# Side-chain replacements in a minibinder against a Halomonas DUF3617 protein

Target, a DUF3617 domain-containing protein from Halomonas: MIKTARLLLATSLLLPSLALGDTLSLPADARVEMALVDDLLLDAETPSRHDVVMHPVQGDKGSHHLPDYCVVTGDARREGQRIHITTHALTCIEAQGGESAIFTGELTAGAYDEDGDFGIAACQDGRCRLTPDDTFLLTLTRPLSVEQQANPSAEINERRRQHGEPAPEENAAGQ

Starting minibinder, 77 residues: DLNIFAILRSMKKYLKDNPYLSSLEKKILKIYARSYLKRFMSTEKKEKIKKEVKEEFEKIIDYLDNGGDYYFPDLFQ

Predicted starting complex, target first:
């Protein structure tokens, strides 16, 4: 409880001004608009898929946004005429100017349609298809709270910009 | 909806500002590039524009696939 309370305390201290960058936080019931990276095809021979990859999209259908360049992984299963999607992992890169923050953690969410029903109506006769064009909403079932991890590459890039050190192909002016 | 040129500009700026990328960063950026390219190619009808955008995203993906070991000046023009 005390260890969990410390994590929750950090999240609570950041309500509702969560632009600090040390912790990526979203409340339970937050909705984020998502798209798959690749086509998803399920049928009786392949009724489920592990490690399905998705990312947030820019739109106005959700209640919250993830930062730039987030990737979410989860599992998909056909269930009747719907695809059930649940998530387990999230990795985000948040970039602001010359800074780059990495967040990696657990995301506990499920896909719901616009009517609030679990799963996505994307099946006919037990054959299901979602494409990257088909956006959907993930609803968080638990709060997301992930602390920033170290990013050695960001330190190298920052040093390069401050001291004129070159990119791999370019000589920086004025060593 | 999808403003593919703004996305291209944003990704190019990110790559220009961050020439050293970890394996994790390269993987995430490549996933983004592939996903946006697929969405654009399925919705755009003008072949000249499709070819132009595809070439730009393929440069980004090739850069990321090669581990960021070299710099394509054309990518950052």
């Amino acid at each position: 409880m005390i260890k969990t309370a410390r994590l929750l305390l950090a999240t609570s201290l950041l309500l509702p001004s969560l632009a600090l960058g040390d912790t990526l936080s979203l409340p339970a019931d937050a909705r984020v608009e998502m798209a798959l990276v690749d086509d998803l095809l399920l049928d009786a021979e392949t009724p489920s898929r592990h490690d399905v990859v998705m990312h947030p999209v820019q739109g106005d259908k959700g209640s919250h946004h993830l930062p730039d360049y987030c990737v979410v992984t989860g599992d998909a299963r056909r269930e009747g005429q719907r695809i059930h999607i649940t998530t387990h992992a999230l990795t985000c890169i948040e970039a602001q100017g010359g800074e780059s923050a990495i967040f990696t953690g657990e995301l506990t969410a499920g896909a719901y349609d616009e009517d609030g029903d679990f799963g996505i109506a994307a099946c006919q006769d037990g054959r299901c298809r979602l494409t990257p064009d088909d956006t959907f909403l993930l609803t968080l079932t638990r709060p997301l709270s992930v602390e920033q991890q170290a990013n050695p590459s960001a330190e190298i890039n920052e040093r390069r910009r401050q001291h004129g050190e070159p990119a791999p192909e370019e000589n920086a002016a004025g060593q | 909806d999808l403003n593919i040129f703004a996305i291209l500009r944003s990704m190019k700026k990110y790559l220009k500002d961050n020439p050293y990328l970890s394996s994790l960063e390269k993987k995430i950026l490549k996933i983004y590039a592939r996903s946006y390219l697929k969405r654009f190619m399925s919705t755009e009808k003008k072949e000249k524009i499709k070819k132009e955008v595809k070439e730009e995203f393929e440069k980004i993906i090739d850069y990321l696939d090669n581990g960021g070991d070299y710099y394509f000046p054309d990518l950052f023009q």

The binder's second helix lies across target Tyr69, Val71, Thr91 and Ile93, extending toward His55, Asp38 and Asp133. Its first helix and the following loop reach target Ser100 and the helix bearing Ser153, Ile156, Asn157 and Arg161. All structures and binding effects here are computed, not measured.

## 1. Tyrosine 20 to asparagine

In the binder's loop, Tyr20 rests against target Ile156, Asn157, Arg160 and Pro168. The predicted binding outcome for asparagine, compared with the running best (the starting design), is a loss. The variant cannot be placed reliably and is dropped. A small polar amide probably gives up useful nonpolar contact.

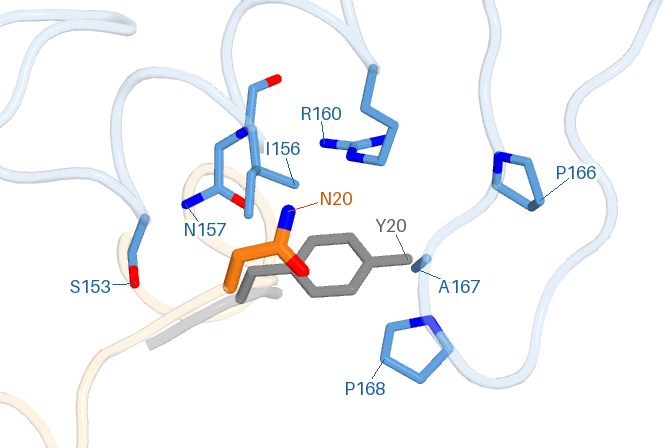
Tyrosine 20 to asparagine, overlaid on the earlier pose, with the old side chain gray, the new one orange, and target residues including Ile156, Asn157 and Arg160 blue. Here and below, any dashes link polar atoms that lie close in one sampled model; the discussion ignores those that don't recur across predictions.

## 2. Methionine 11 to tyrosine, tyrosine 71 to histidine

Binder Met11, in the first helix, touches target Tyr69, while binder Tyr71 has no lasting contact. The pair is computed to bind more weakly and is discarded. No dependable pose emerges. A rigid ring at position 11 might crowd the interface, but either replacement could be responsible.

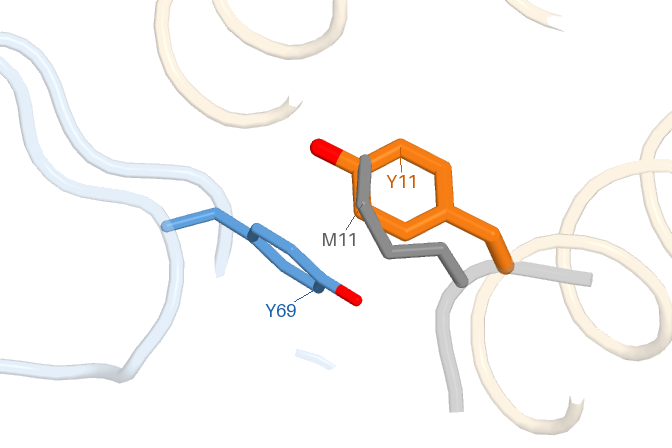
Methionine 11 to tyrosine, beside target Tyr69.

## 3. Isoleucine 28 to tyrosine, lysine 38 to tryptophan

On the binder's second helix, Ile28 nestles among target Tyr69, Val71, Thr91 and Ile93, and Lys38 meets target Pro132 and forms a salt bridge with Asp38. As modelled, this variant may well bind far less tightly than the running best. Its placement is uncertain, and it is dropped. Overfilling a snug site and losing a charge pair are both plausible causes.

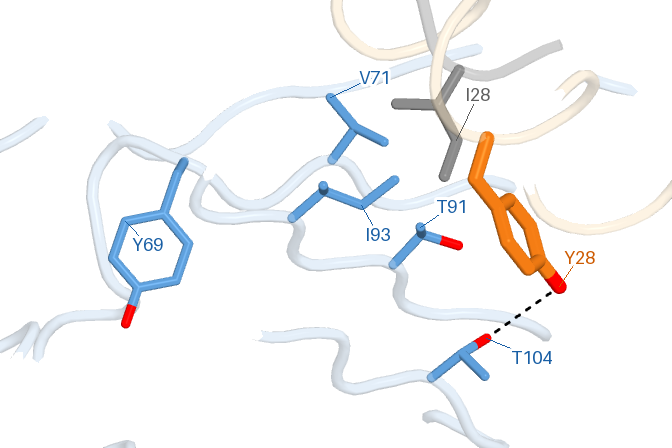
Isoleucine 28 to tyrosine, among target Tyr69, Val71, Thr91 and Ile93.

## 4. Aspartate 17 to leucine

Asp17, ending the binder's first helix, makes a backbone hydrogen bond to target Arg161. Leucine is predicted to strengthen binding, and this variant becomes the running best. Leu17 keeps that bond and settles against target Gly97 and Gly98. Glycines leave their backbone exposed, and a nonpolar side chain probably covers it more cheaply than a carboxylate that must shed water.

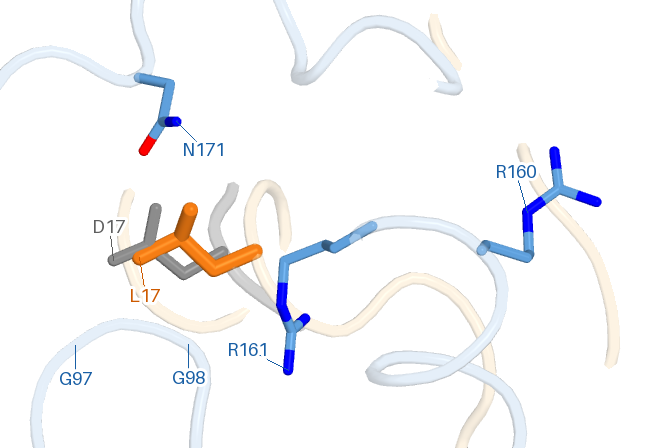
Aspartate 17 to leucine, near target Gly97, Gly98 and Arg161.

## 5. Tyrosine 20 to valine, lysine 27 to phenylalanine

Binder Tyr20 contacts target Ile156 and Asn157, while Lys27, on the binder's second helix, has no regular partner. Modelled target engagement improves on the running best, so both replacements are kept.

Val20 lies against target Ser153 and Ile156 and retains the backbone hydrogen bond to Asn157. Phe27 only grazes target Val71. Given the asparagine result, position 20 seems to need nonpolar character more than size, although neither replacement can be credited alone.

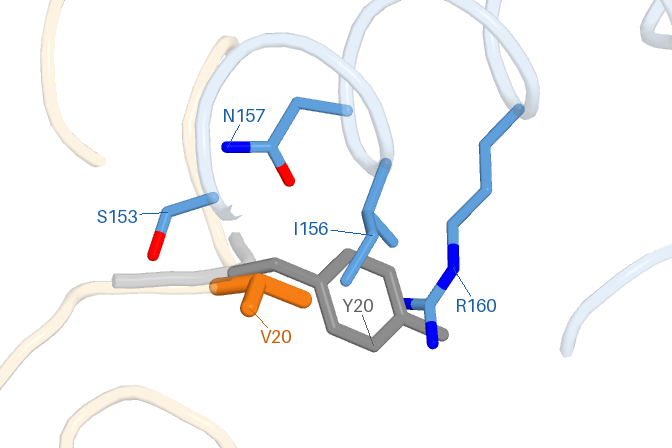
Tyrosine 20 to valine, near target Ser153, Ile156 and Asn157.

## 6. Tyrosine 14 to phenylalanine, leucine 24 to lysine

Tyr14, in the binder's first helix, touches target Tyr69, Ile93 and Ala95 and hydrogen-bonds to Ser100. Binder Leu24, early in the second helix, touches target Thr91. Against the running best, the pair likely loses heavily on predicted binding and is set aside.

Phe14 keeps the nonpolar contacts but lacks the hydroxyl that bonds to Ser100. Lys24 gains hydrogen bonds to target Thr104 and Gln149, making the missing hydroxyl the likelier cause.

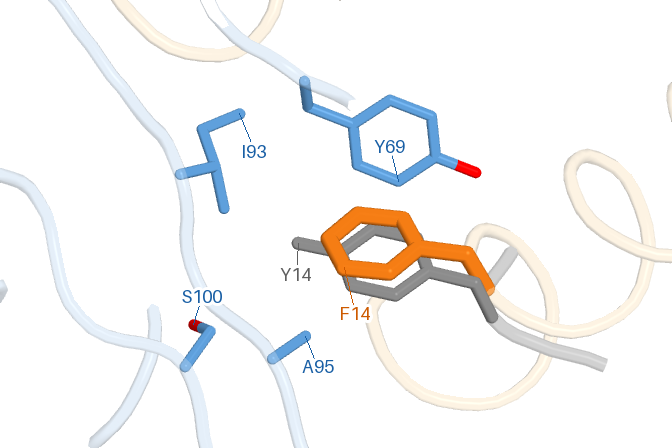
Tyrosine 14 to phenylalanine, with target Tyr69, Ile93, Ala95 and Ser100.

## 7. Leucine 24 to lysine, serine 35 to valine

Binder Leu24 touches target Thr91, and Ser35, farther along the same helix, hydrogen-bonds to target His55. The predicted outcome is a gain over the running best, and both replacements carry forward.

The binder shifts. Lys24 runs along target Thr91 and Ile102 and hydrogen-bonds to Thr104, while Val35 touches His55 without a hydrogen bond. Lysine's hydrocarbon stem and polar tip may suit this mixed surface, though its share of the gain is unknown. Its presence here casts further suspicion on Phe14 in variant 6.

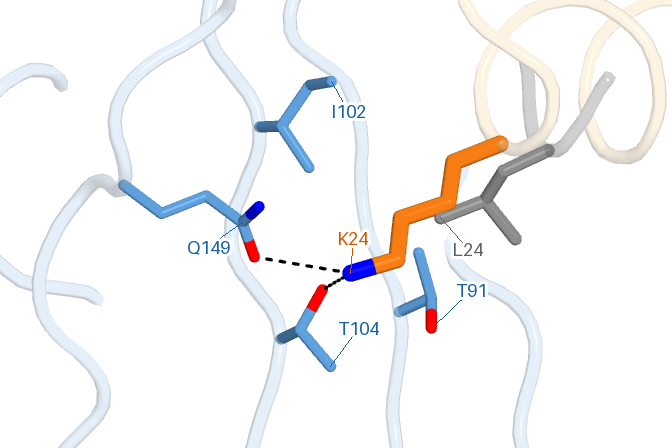
Leucine 24 to lysine, with target Thr91, Ile102, Thr104 and Gln149.

## 8. Tyrosine 70 to lysine, phenylalanine 72 to arginine

Both residues occupy a binder loop that makes no sustained target contact. Computed binding is essentially unaltered, and the running best stands. The new side chains also stay clear of the target, which probably explains why their charge matters little.

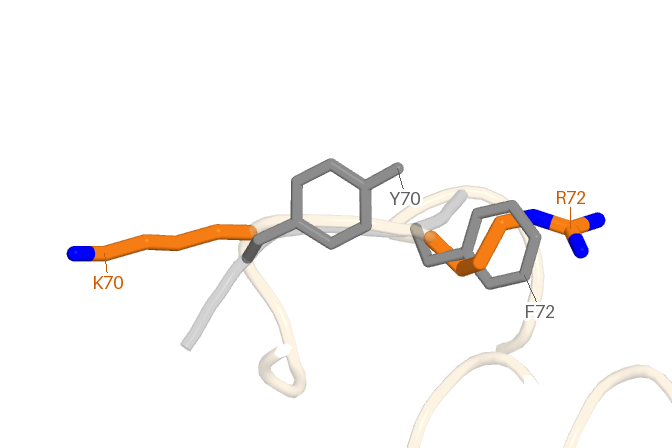
Tyrosine 70 to lysine and phenylalanine 72 to arginine, with no target residue close enough to draw.

## 9. Serine 22 to asparagine

Binder loop residue Ser22 makes a backbone hydrogen bond to target Ser153. Taken alone, asparagine is expected to give about as tight a complex as the running best, and it is not adopted. Asn22 keeps that bond and adds one to target Asn151, perhaps merely replacing a bond to water.

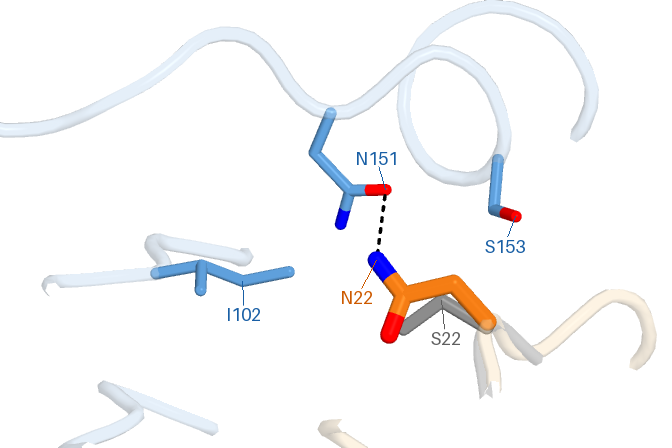
Serine 22 to asparagine, near target Asn151 and Ser153.

## 10. Tyrosine 32 to arginine, phenylalanine 72 to arginine

Tyr32, on the binder's second helix, lies against target Asp68, Tyr69 and Cys70, hydrogen-bonding to the backbone of the latter two. Binder Phe72 is outside the interface. The pair is predicted to weaken binding and is dropped.

Arg32 still touches target Tyr69 but bonds to the Ile93 backbone instead. Since Arg72 makes no contact and is tolerated in variant 8, losing the tyrosine's fit is the probable cause.

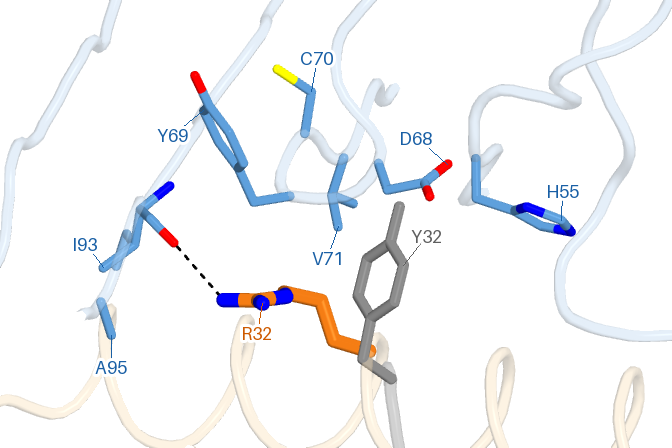
Tyrosine 32 to arginine, with target Asp68, Tyr69, Cys70 and Ile93.

## 11. Tyrosine 14 to phenylalanine, tyrosine 71 to glycine

Binder Tyr14 now touches target Ala95 and Gln96 and still bonds to Ser100. Binder Tyr71 has no stable partner. Predicted engagement is sharply reduced relative to the running best, and neither replacement is kept.

The pose moves, the Ser100 bond disappears, and binder Lys24 loses its bond to target Thr104. Two large losses sharing Phe14 implicate the hydroxyl, although glycine could also loosen the binder's loop.

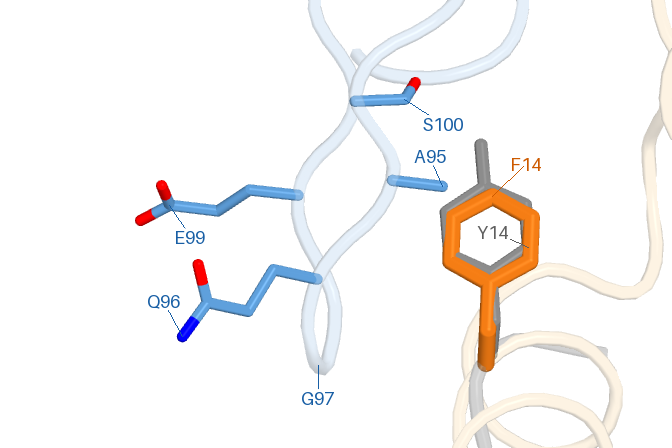
Tyrosine 14 to phenylalanine, near target Ala95, Gln96 and Ser100.

## 12. Leucine 15 to phenylalanine

Leu15, in the binder's first helix, has no persistent target contact. Against the running best, phenylalanine likely loses by a wide margin on computed binding and is rejected. Phe15 makes no contact either, yet the binder shifts and its Tyr14, Leu17 and Asn18 lose contacts with target Gln96 and Gly97. The larger ring may disturb the binder's internal packing.

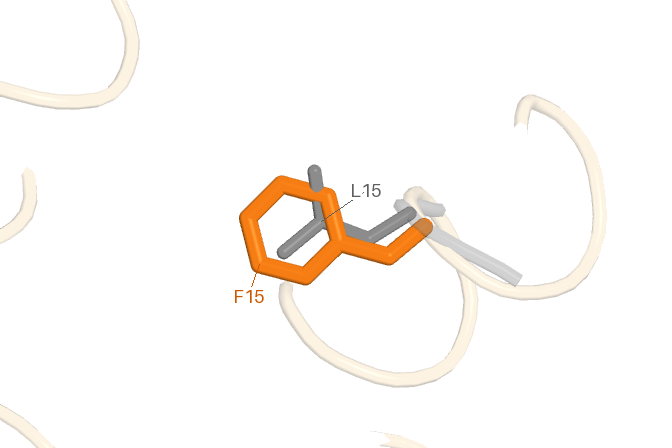
Leucine 15 to phenylalanine, with the old binder overlaid on the new pose and no target residue close enough to draw.

## 13. Lysine 13 to methionine

Lys13, also in the binder's first helix, just brushes target Gly97. The predicted outcome for methionine is a large loss against the running best, which stays in place. No trustworthy pose results, and so slight a contact does not explain the effect.

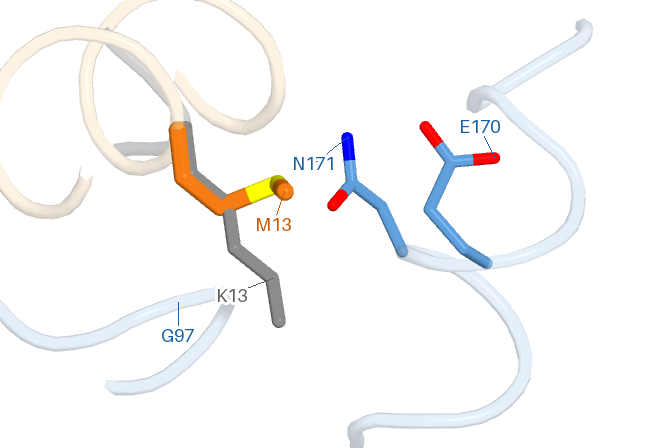
Lysine 13 to methionine, overlaid on the earlier pose near target Gly97, Glu170 and Asn171.

## 14. Lysine 38 to histidine, tyrosine 70 to lysine

Binder Lys38 touches target Pro132 and now forms a salt bridge with Asp133, while binder Tyr70 remains unengaged. Computed binding is about the same, so neither replacement is adopted. His38 keeps the Pro132 contact and hydrogen-bonds to Asp133, apparently an adequate substitute. Lys70 finds no partner.

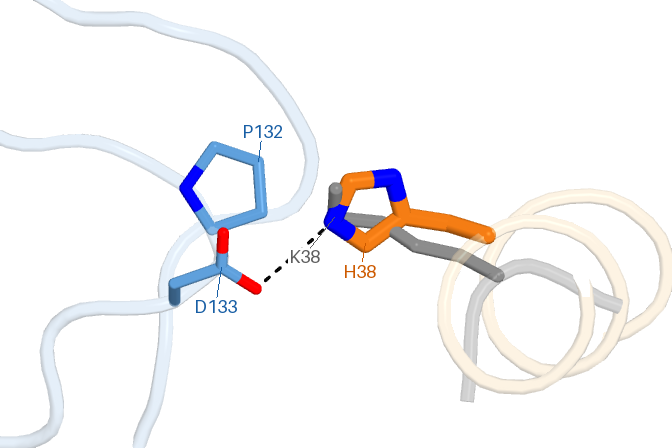
Lysine 38 to histidine, beside target Pro132 and Asp133.

## 15. Isoleucine 28 to valine, phenylalanine 72 to arginine

Binder Ile28 contacts target Tyr69, Val71, Thr91, Cys92 and Ile93, while binder Phe72 stays off the interface. In the prediction, this variant may well bind as tightly as the running best, which is retained. Val28 keeps all those partners except Cys92, and Arg72 gains none. A slightly smaller branched side chain seems to fill the site adequately.

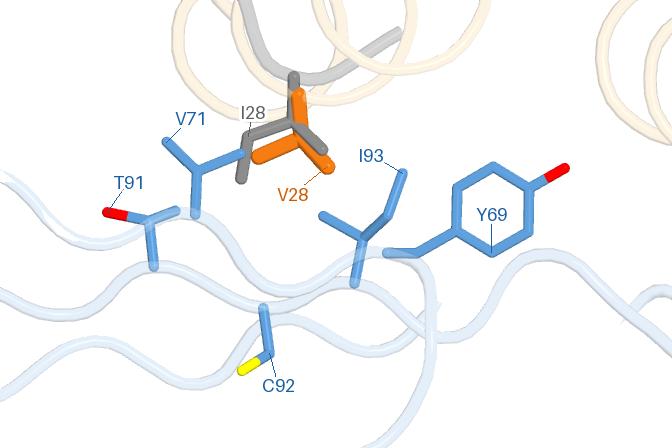
Isoleucine 28 to valine, among target Tyr69, Val71, Thr91, Cys92 and Ile93.

## The overall best design

The best design is variant 7: DLNIFAILRSMKKYLKLNPVLSSKEKFILKIYARVYLKRFMSTEKKEKIKKEVKEEFEKIIDYLDNGGDYYFPDLFQ

It carries aspartate 17 to leucine, tyrosine 20 to valine, leucine 24 to lysine, lysine 27 to phenylalanine and serine 35 to valine. It is predicted to bind far better than the starting design.

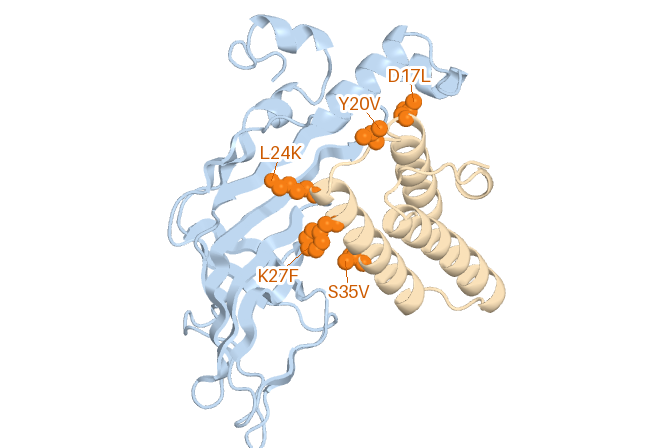
The final complex, with the target pale blue, the binder pale orange and the side chains that differ from the start as orange spheres.

## What this target wants from a binder

At the centre, the predictions favor isoleucine or valine at binder position 28, over target Tyr69, Val71 and Ile93. They also favor tyrosines at 14 and 32, which hydrogen-bond to target Ser100 and the backbone of Tyr69 and Cys70, respectively.

Around these, they favor leucine at 17 against the target's glycine loop, the only gain isolated to one replacement. Binder Val20 with Phe27, and Lys24 with Val35, are supported as pairs. Position 38 accepts lysine or histidine facing target Asp133, and binder positions 70 and 72 tolerate positive charge.

The predictions argue against asparagine at 20, methionine at 13 and phenylalanine at 15, even though the last two positions hardly meet the target. Paired replacements further suggest avoiding a bulky ring at 28, arginine at 32 and removal of the binder's Tyr14 hydroxyl.